Biochemist: The target is a DUF4105 domain-containing protein from Pseudomonadota.

Target sequence: MKVRATLGIATVLLFGSWLWVGFDQYVGDHEVGSAWEPFLKSRPTLVLLFKNPAQQGLDRDAFDTLDAARQQAFRDYCAVRFGIADPHRCEKAIEDRRL

Starting minibinder sequence: SKAARAFMRAMIPIDEETQRDIRHDIPELKREYRRIKAKKRKSKGEKRALKELVDAVFMLYFILEVAEAGESLFRAALA

This is the structural model for those sequences.
Amino acid sequence: MKVRATLGIATVLLFGSWLWVGFDQYVGDHEVGSAWEPFLKSRPTLVLLFKNPAQQGLDRDAFDTLDAARQQAFRDYCAVRFGIADPHRCEKAIEDRRL
Amino acid sequence: SKAARAFMRAMIPIDEETQRDIRHDIPELKREYRRIKAKKRKSKGEKRALKELVDAVFMLYFILEVAEAGESLFRAALA
Repeated sequence: MKVRATLGIATVLLFGSWLWVGFDQYVGDHEVGSAWEPFLKSRPTLVLLFKNPAQQGLDRDAFDTLDAARQQAFRDYCAVRFGIADPHRCEKAIEDRRL
Repeated sequence: SKAARAFMRAMIPIDEETQRDIRHDIPELKREYRRIKAKKRKSKGEKRALKELVDAVFMLYFILEVAEAGESLFRAALA
């Protein structure tokens, strides 16, 4: 009885967390490397790990220089990561969160 | 039940004093990160501290995000 109720609540919490919590890759430099930034998704998804499609190794390409496929991927990333439709506002949000 | 109470407590926002302390702490951690980062030579412990500071800043940001989301849900439930 208690075990079934506990498992039920745990399952709901784990599935809910999976749908609404994500981890975004923060790319620092050669000294710091990378880290995972937890965040609340702007819409529920099954995707857990997110990477900025404009990130190429340690360099971040400007949105306007990306091909169409990467531009669309960047818009999709911004929508879930920040809830931002404008790719230039998204670029600013990414830059503002750098340490 | 205990599980239901625990879930409802997770939905209650962190108090304002704690949120204020967190918002005050984030700039302090960023300042310490920048201080260590600016050093030309760093010990192994200082390099480890940089990574820990990144993780700490990100965790504090996430805690604030969760608190804001919880407040929004609480407000919606009262409407």

Every structure and binding outcome here is predicted, and none is measured. In the first round, what does arginine in place of the binder's Lys42 do?

Structural biologist: Predicted binding is unchanged, so the starting design remains the incumbent. From a binder loop, lysine rests against the target's Glu31 and forms a salt bridge with it. Arginine does both too, suggesting that either positive side chain serves.

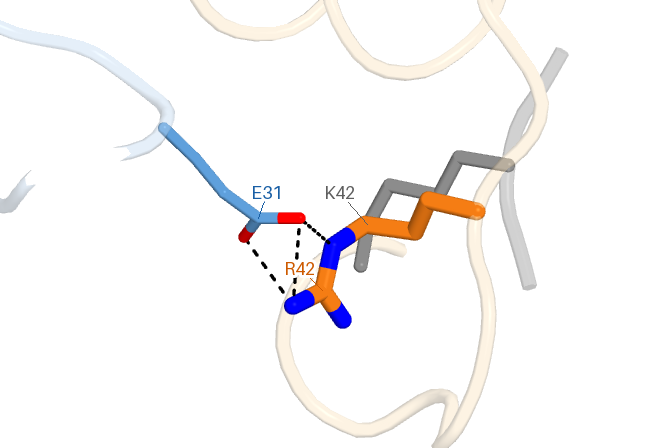
Arginine (orange) in place of the binder's Lys42 (gray), with the target's Glu31 in blue. Each close-up shows one of several predicted models, with close polar atoms joined by dashes; the text counts only contacts that most of the models share.

Biochemist: What about methionine in place of Val57, in the binder's second helix?

Structural biologist: There is no predicted gain or loss, and valine stays. Both side chains touch the target's Leu99. Binder Phe58 now reaches that leucine too, but binder Lys30 loses it, and binder Val54 leaves the target's Tyr26. The longer side chain seems only to redistribute contacts.

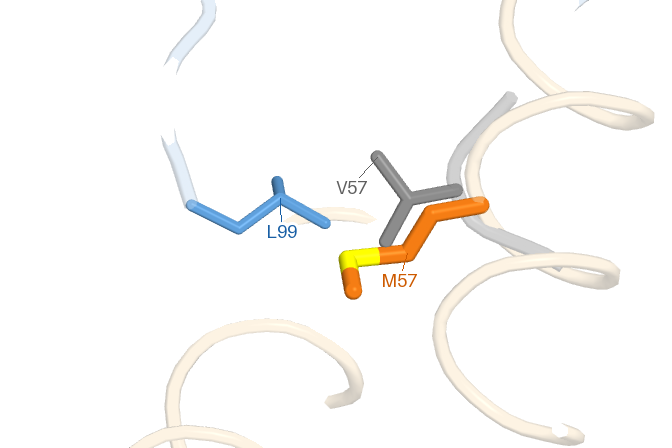
Methionine in place of Val57, with the target's Leu99.

Biochemist: And proline in place of Leu50, in the same helix?

Structural biologist: That is a large predicted loss, so leucine stays. Leucine lies against Glu31 and Val32 in a target loop, whereas the proline variant cannot be placed on the target with confidence. Proline lacks the backbone hydrogen that helical hydrogen bonding needs, so it may disrupt the helix.

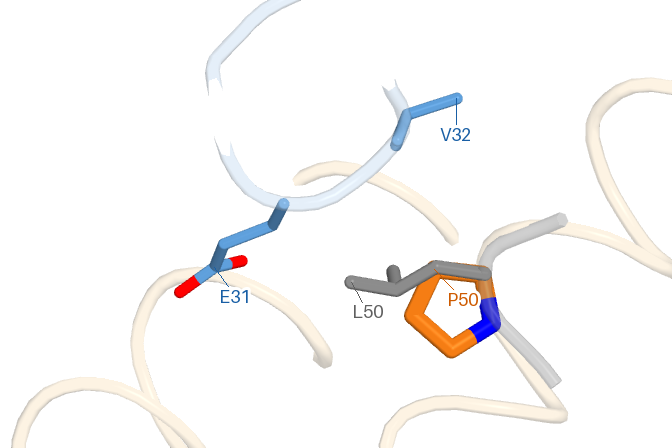
Proline in place of Leu50, with the target's Glu31 and Val32.

Biochemist: How does leucine in place of Phe58, further along that helix, fare?

Structural biologist: Predicted binding is improved, and this becomes the incumbent. Both residues sit against Tyr26 and Glu37 on the target's strands. Elsewhere, binder Lys30 gains a hydrogen bond to the backbone of target Arg98, while binder Phe62 loses touch with target Val21. The smaller leucine may fit more comfortably, though its own partners are the same.

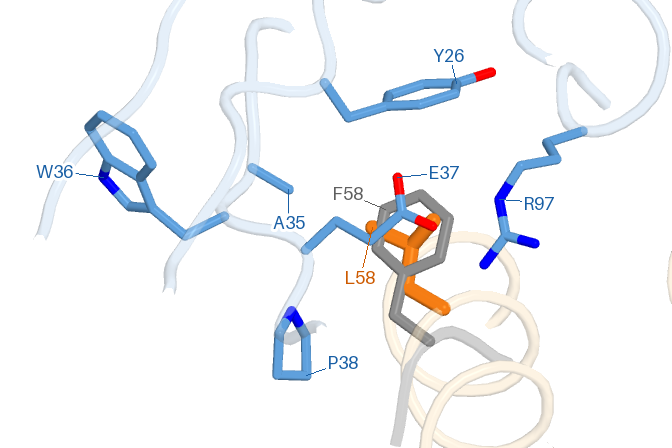
Leucine in place of Phe58, with target residues including Tyr26 and Glu37.

Biochemist: What happens with asparagine in place of Val54, one turn earlier?

Structural biologist: Predicted binding is reduced, and valine is kept. Asparagine still meets the target's Tyr26 and Leu99, and binder Phe62 even regains target Val21. The likely cost is chemical: a polar amide gives up water to sit between largely hydrophobic neighbors.

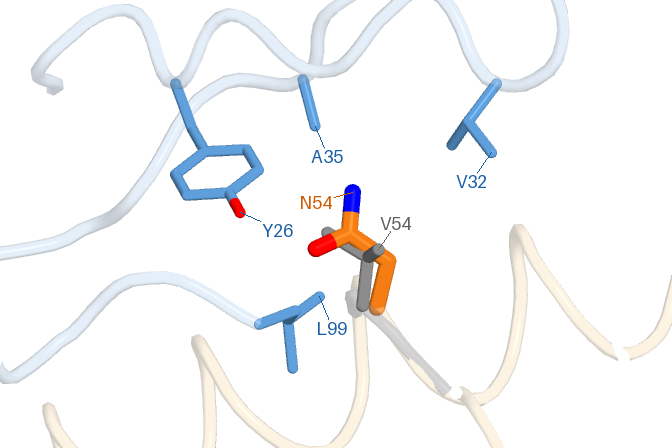
Asparagine in place of Val54, with the target's Tyr26, Val32, Ala35 and Leu99.

Biochemist: This round puts arginine in place of Tyr61, also in the second helix. What follows?

Structural biologist: A predicted gain, so Arg61 joins Leu58 in the incumbent. Tyrosine simply leans on the target's Arg97, while arginine also hydrogen bonds to its backbone. That bond plausibly outweighs having two positive charges close together. Binder Phe62 also recovers target Val21, although binder Lys30 loses its hydrogen bonds to the backbone of target Asp96 and Arg98.

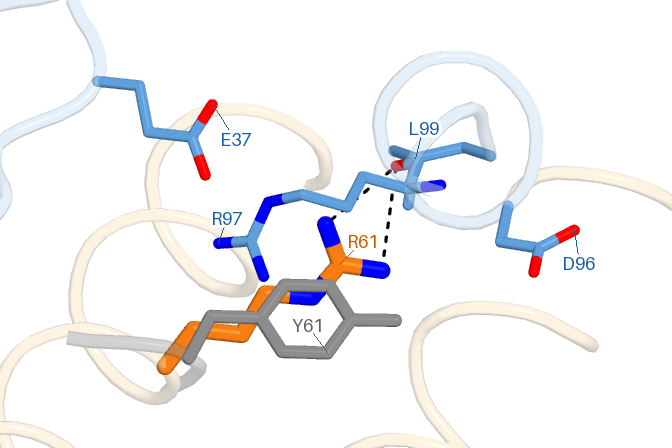
Arginine in place of Tyr61, with the target's Glu37, Asp96, Arg97 and Leu99.

Biochemist: What does histidine in place of Leu58 do?

Structural biologist: It leaves predicted binding about level, and leucine stays. Histidine keeps the contacts with the target's Tyr26 and Glu37. Its ring is modest in size and usually neutral, so this site appears to tolerate some polarity.

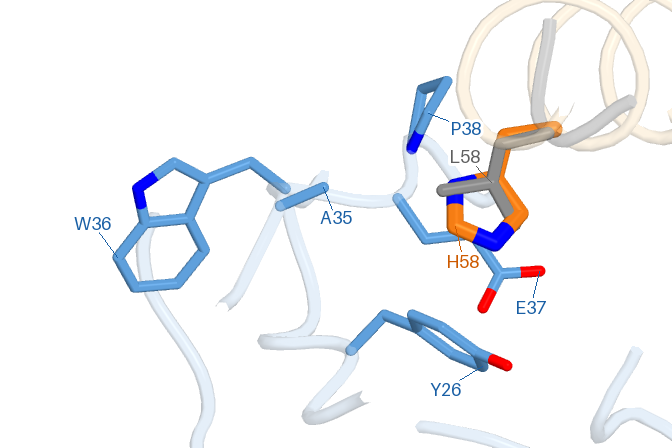
Histidine in place of Leu58, with target residues including Tyr26 and Glu37.

Biochemist: In the binder's first helix, how about phenylalanine in place of Tyr33?

Structural biologist: Predicted binding is unchanged, so the incumbent stands. Either ring lies against the target's Val32 and Leu99, which suggests the hydroxyl adds little. Nearby, target Val32 trades a contact with binder Leu50 for one with binder Val54.

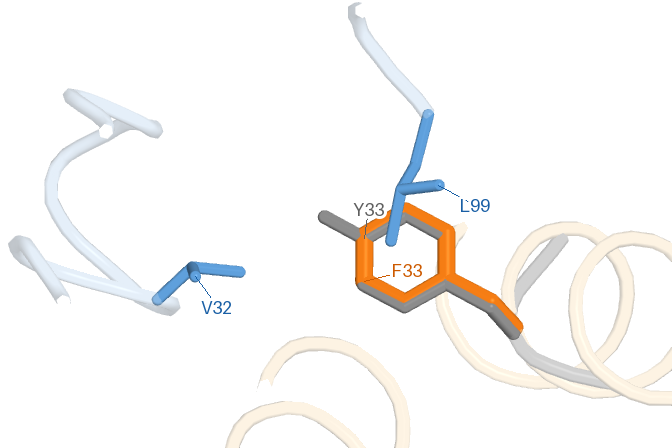
Phenylalanine in place of Tyr33, with the target's Val32 and Leu99.

Biochemist: And phenylalanine in place of Asp55, in the second helix?

Structural biologist: The prediction hardly moves, and aspartate remains. It only grazes the target's Ala35, and phenylalanine finds no lasting partner. Binder Met59 picks up a contact with target Pro38, without evident benefit.

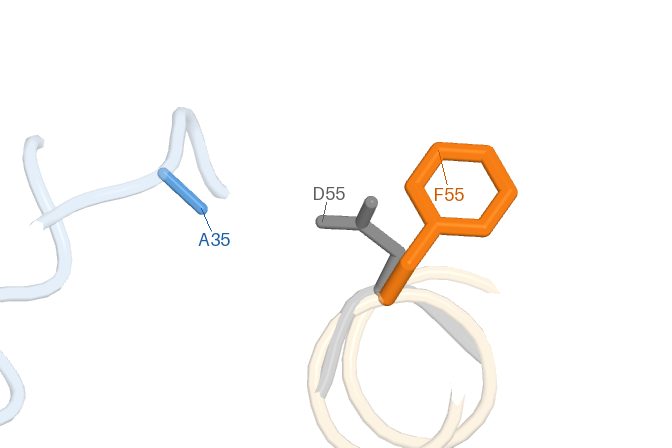
Phenylalanine in place of Asp55, with the target's Ala35.

Biochemist: What comes of serine in place of Gly70, later in that helix?

Structural biologist: Predicted binding holds steady, and the mutation is not kept. Neither residue makes a persistent contact with the target, so the added hydroxyl seems to have nothing to offer the interface.

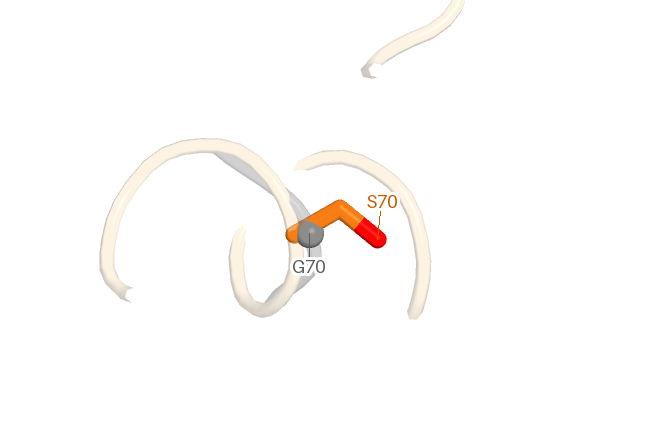
Serine in place of Gly70, with no target residue near enough to draw.

Biochemist: How does arginine in place of Lys51, also in the second helix, compare?

Structural biologist: It is neutral for predicted binding, so lysine stays. Lysine rests on the target's Val32, whereas arginine gives that up and hydrogen bonds to the backbone of target Ser34. This looks like an even exchange.

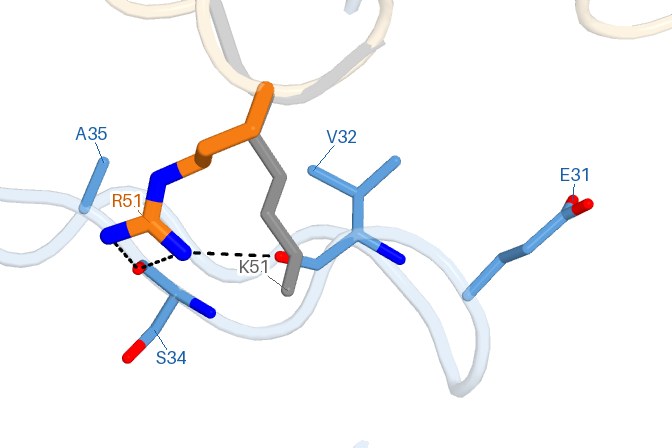
Arginine in place of Lys51, with the target's Glu31, Val32, Ser34 and Ala35.

Biochemist: What about arginine in place of Leu58?

Structural biologist: Predicted binding is sharply reduced, and the incumbent keeps leucine. Arginine still touches the target's Tyr26 and Glu37 but forms no salt bridge with the glutamate, and binder Leu50 loses target Val32. A bulky charged group is probably costly to tuck into this site without a partner.

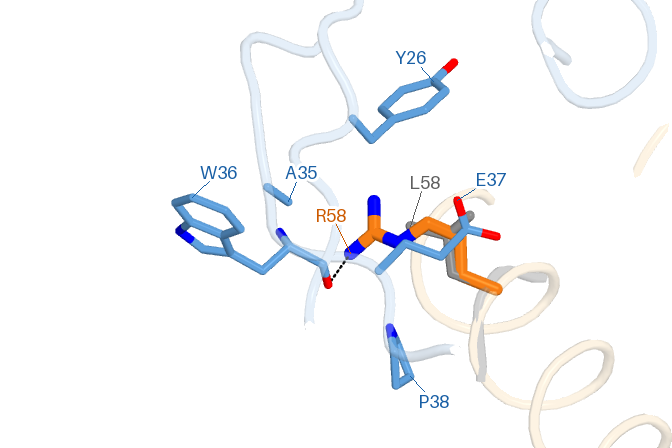
Arginine in place of Leu58, with target residues including Tyr26 and Glu37.

Biochemist: And lysine in place of Leu58?

Structural biologist: A predicted loss, though milder than with arginine, so leucine stays. Lysine keeps the contacts with target Tyr26 and Glu37, forms a salt bridge with that glutamate, and hydrogen bonds to the backbone of target Arg97. It also comes close to that arginine's positive charge. The new bonds apparently fail to repay the repulsion and the cost of shedding water.

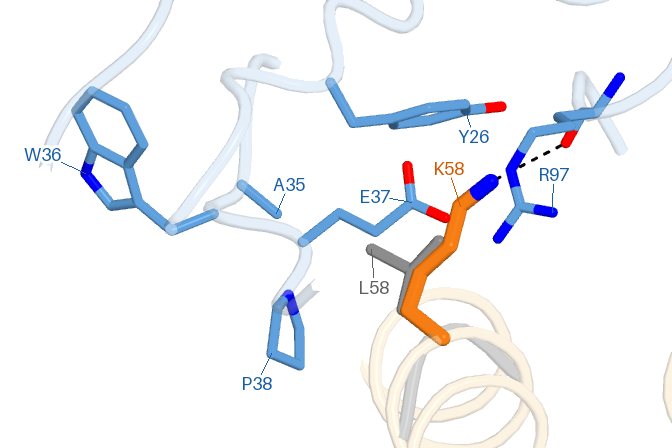
Lysine in place of Leu58, with target residues including Tyr26, Glu37 and Arg97.

Biochemist: This round has leucine in place of Arg61. How does it fare?

Structural biologist: Predicted binding is reduced, so arginine is retained. Leucine only brushes the target's Arg97, and its side chain cannot hydrogen bond to the backbone there. Removing the like charge does not make up for that, which supports the idea that arginine's reach and hydrogen bond matter more.

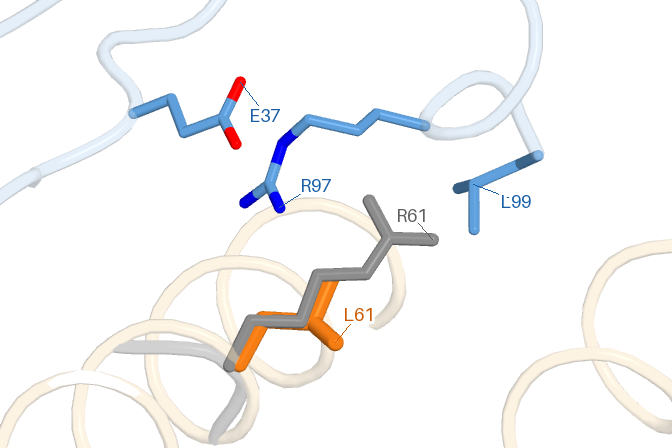
Leucine in place of Arg61, with the target's Glu37, Arg97 and Leu99.

Biochemist: What does glutamate in place of Leu58 give?

Structural biologist: A large predicted loss, leaving the incumbent as it is. Glutamate loses leucine's contact with the target's Tyr26 and sits against the target's Glu37, where the negative charges presumably repel. Charges of both signs have now fared worse than leucine here.

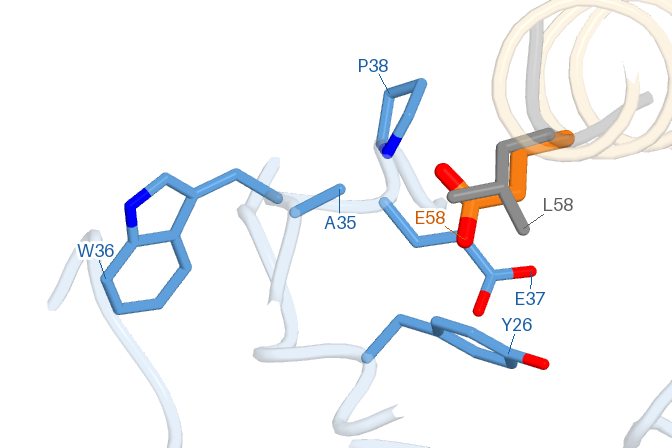
Glutamate in place of Leu58, with target residues including Tyr26 and Glu37.

Biochemist: One helical turn along, what about glycine in place of Phe62?

Structural biologist: That mutation reduces predicted binding and is dropped. Phenylalanine covers a hydrophobic patch on the target's strands, made of Val21, Pro38, Phe39 and Leu40, while glycine scarcely reaches the proline. The binder shifts, and its Glu65 loses both target Phe39 and a hydrogen bond to the backbone of target Leu40. New contacts, such as binder Leu58 with target Ala35 and binder Met59 with target Pro38, apparently cannot replace the ring.

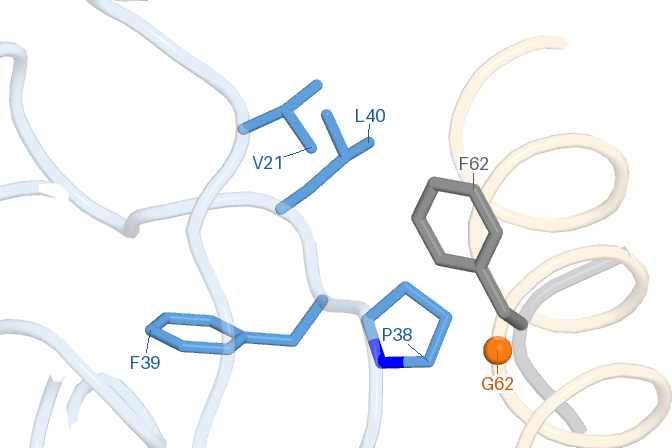
Glycine in place of Phe62, with the target's Val21, Pro38, Phe39 and Leu40.

Biochemist: What happens with leucine in place of Asp15, in the binder's first helix?

Structural biologist: Predicted binding is improved, and Leu15 enters the incumbent. Neither residue holds a contact with the target, so the interface does not explain the result. Leucine favors helices more than aspartate does and might steady the binder's fold, but that is conjecture.

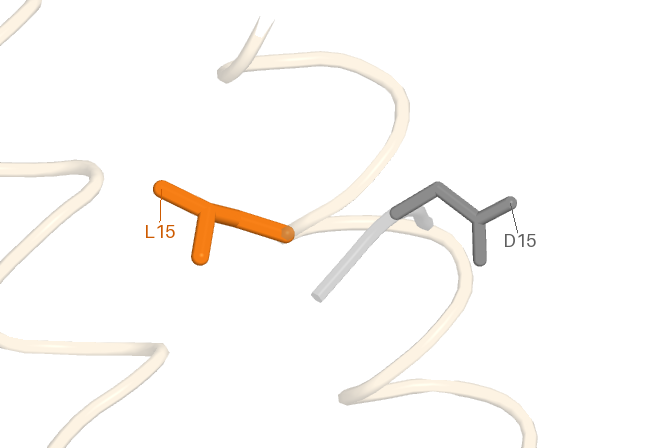
Leucine in place of Asp15, with no target residue near enough to draw.

Biochemist: And lysine in place of Asp55?

Structural biologist: Predicted binding is unchanged, and aspartate stays. Its faint touch on the target's Ala35 disappears, and lysine finds no regular partner. With acidic, aromatic and basic residues faring alike, this position seems to matter little.

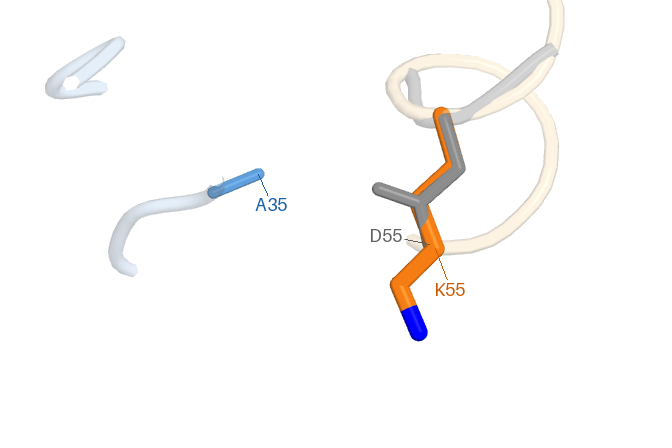
Lysine in place of Asp55, with the target's Ala35.

Biochemist: Which design comes out best overall?

Structural biologist: The one with leucine in place of Asp15, leucine in place of Phe58 and arginine in place of Tyr61. It shows a large predicted gain over the start, and its interface is modelled with confidence.

Final sequence: SKAARAFMRAMIPILEETQRDIRHDIPELKREYRRIKAKKRKSKGEKRALKELVDAVLMLRFILEVAEAGESLFRAALA

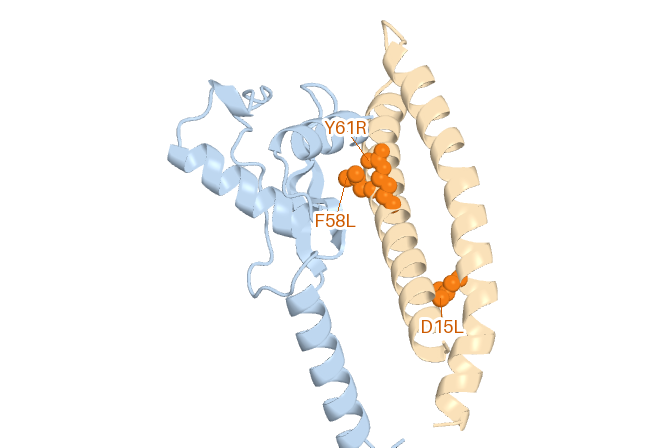
The whole final complex, with the target pale blue, the binder pale orange and the side chains that differ from the start as orange spheres.

Biochemist: So what does this target want from a binder?

Structural biologist: The predictions favor a helix with a hydrophobic face and well-placed polar groups around it. At binder position 58, against target Tyr26 and Glu37, they prefer a medium-sized, uncharged residue: leucine outdoes phenylalanine, and histidine matches leucine. They favor nonpolar Val54 against target Tyr26 and Leu99, and a large hydrophobic side chain like Phe62 over target Val21, Pro38, Phe39 and Leu40. At binder position 61 they favor arginine, probably because it can donate a hydrogen bond to the backbone of target Arg97.

Around that center, binder Tyr33 and Val57 meet target Leu99 and tolerate phenylalanine and methionine respectively. Binder Lys42 pairs with target Glu31, and arginine serves equally. Binder Lys37 forms salt bridges with target Asp29 and Glu31, and binder Glu65 and Val66 engage target Leu40, though no mutation tests those positions. Away from the interface, leucine is favored at binder position 15 for uncertain reasons.

In the binder, the predictions argue against proline at position 50, a polar amide at 54, either charge at 58, leucine at 61 and removing the side chain at 62.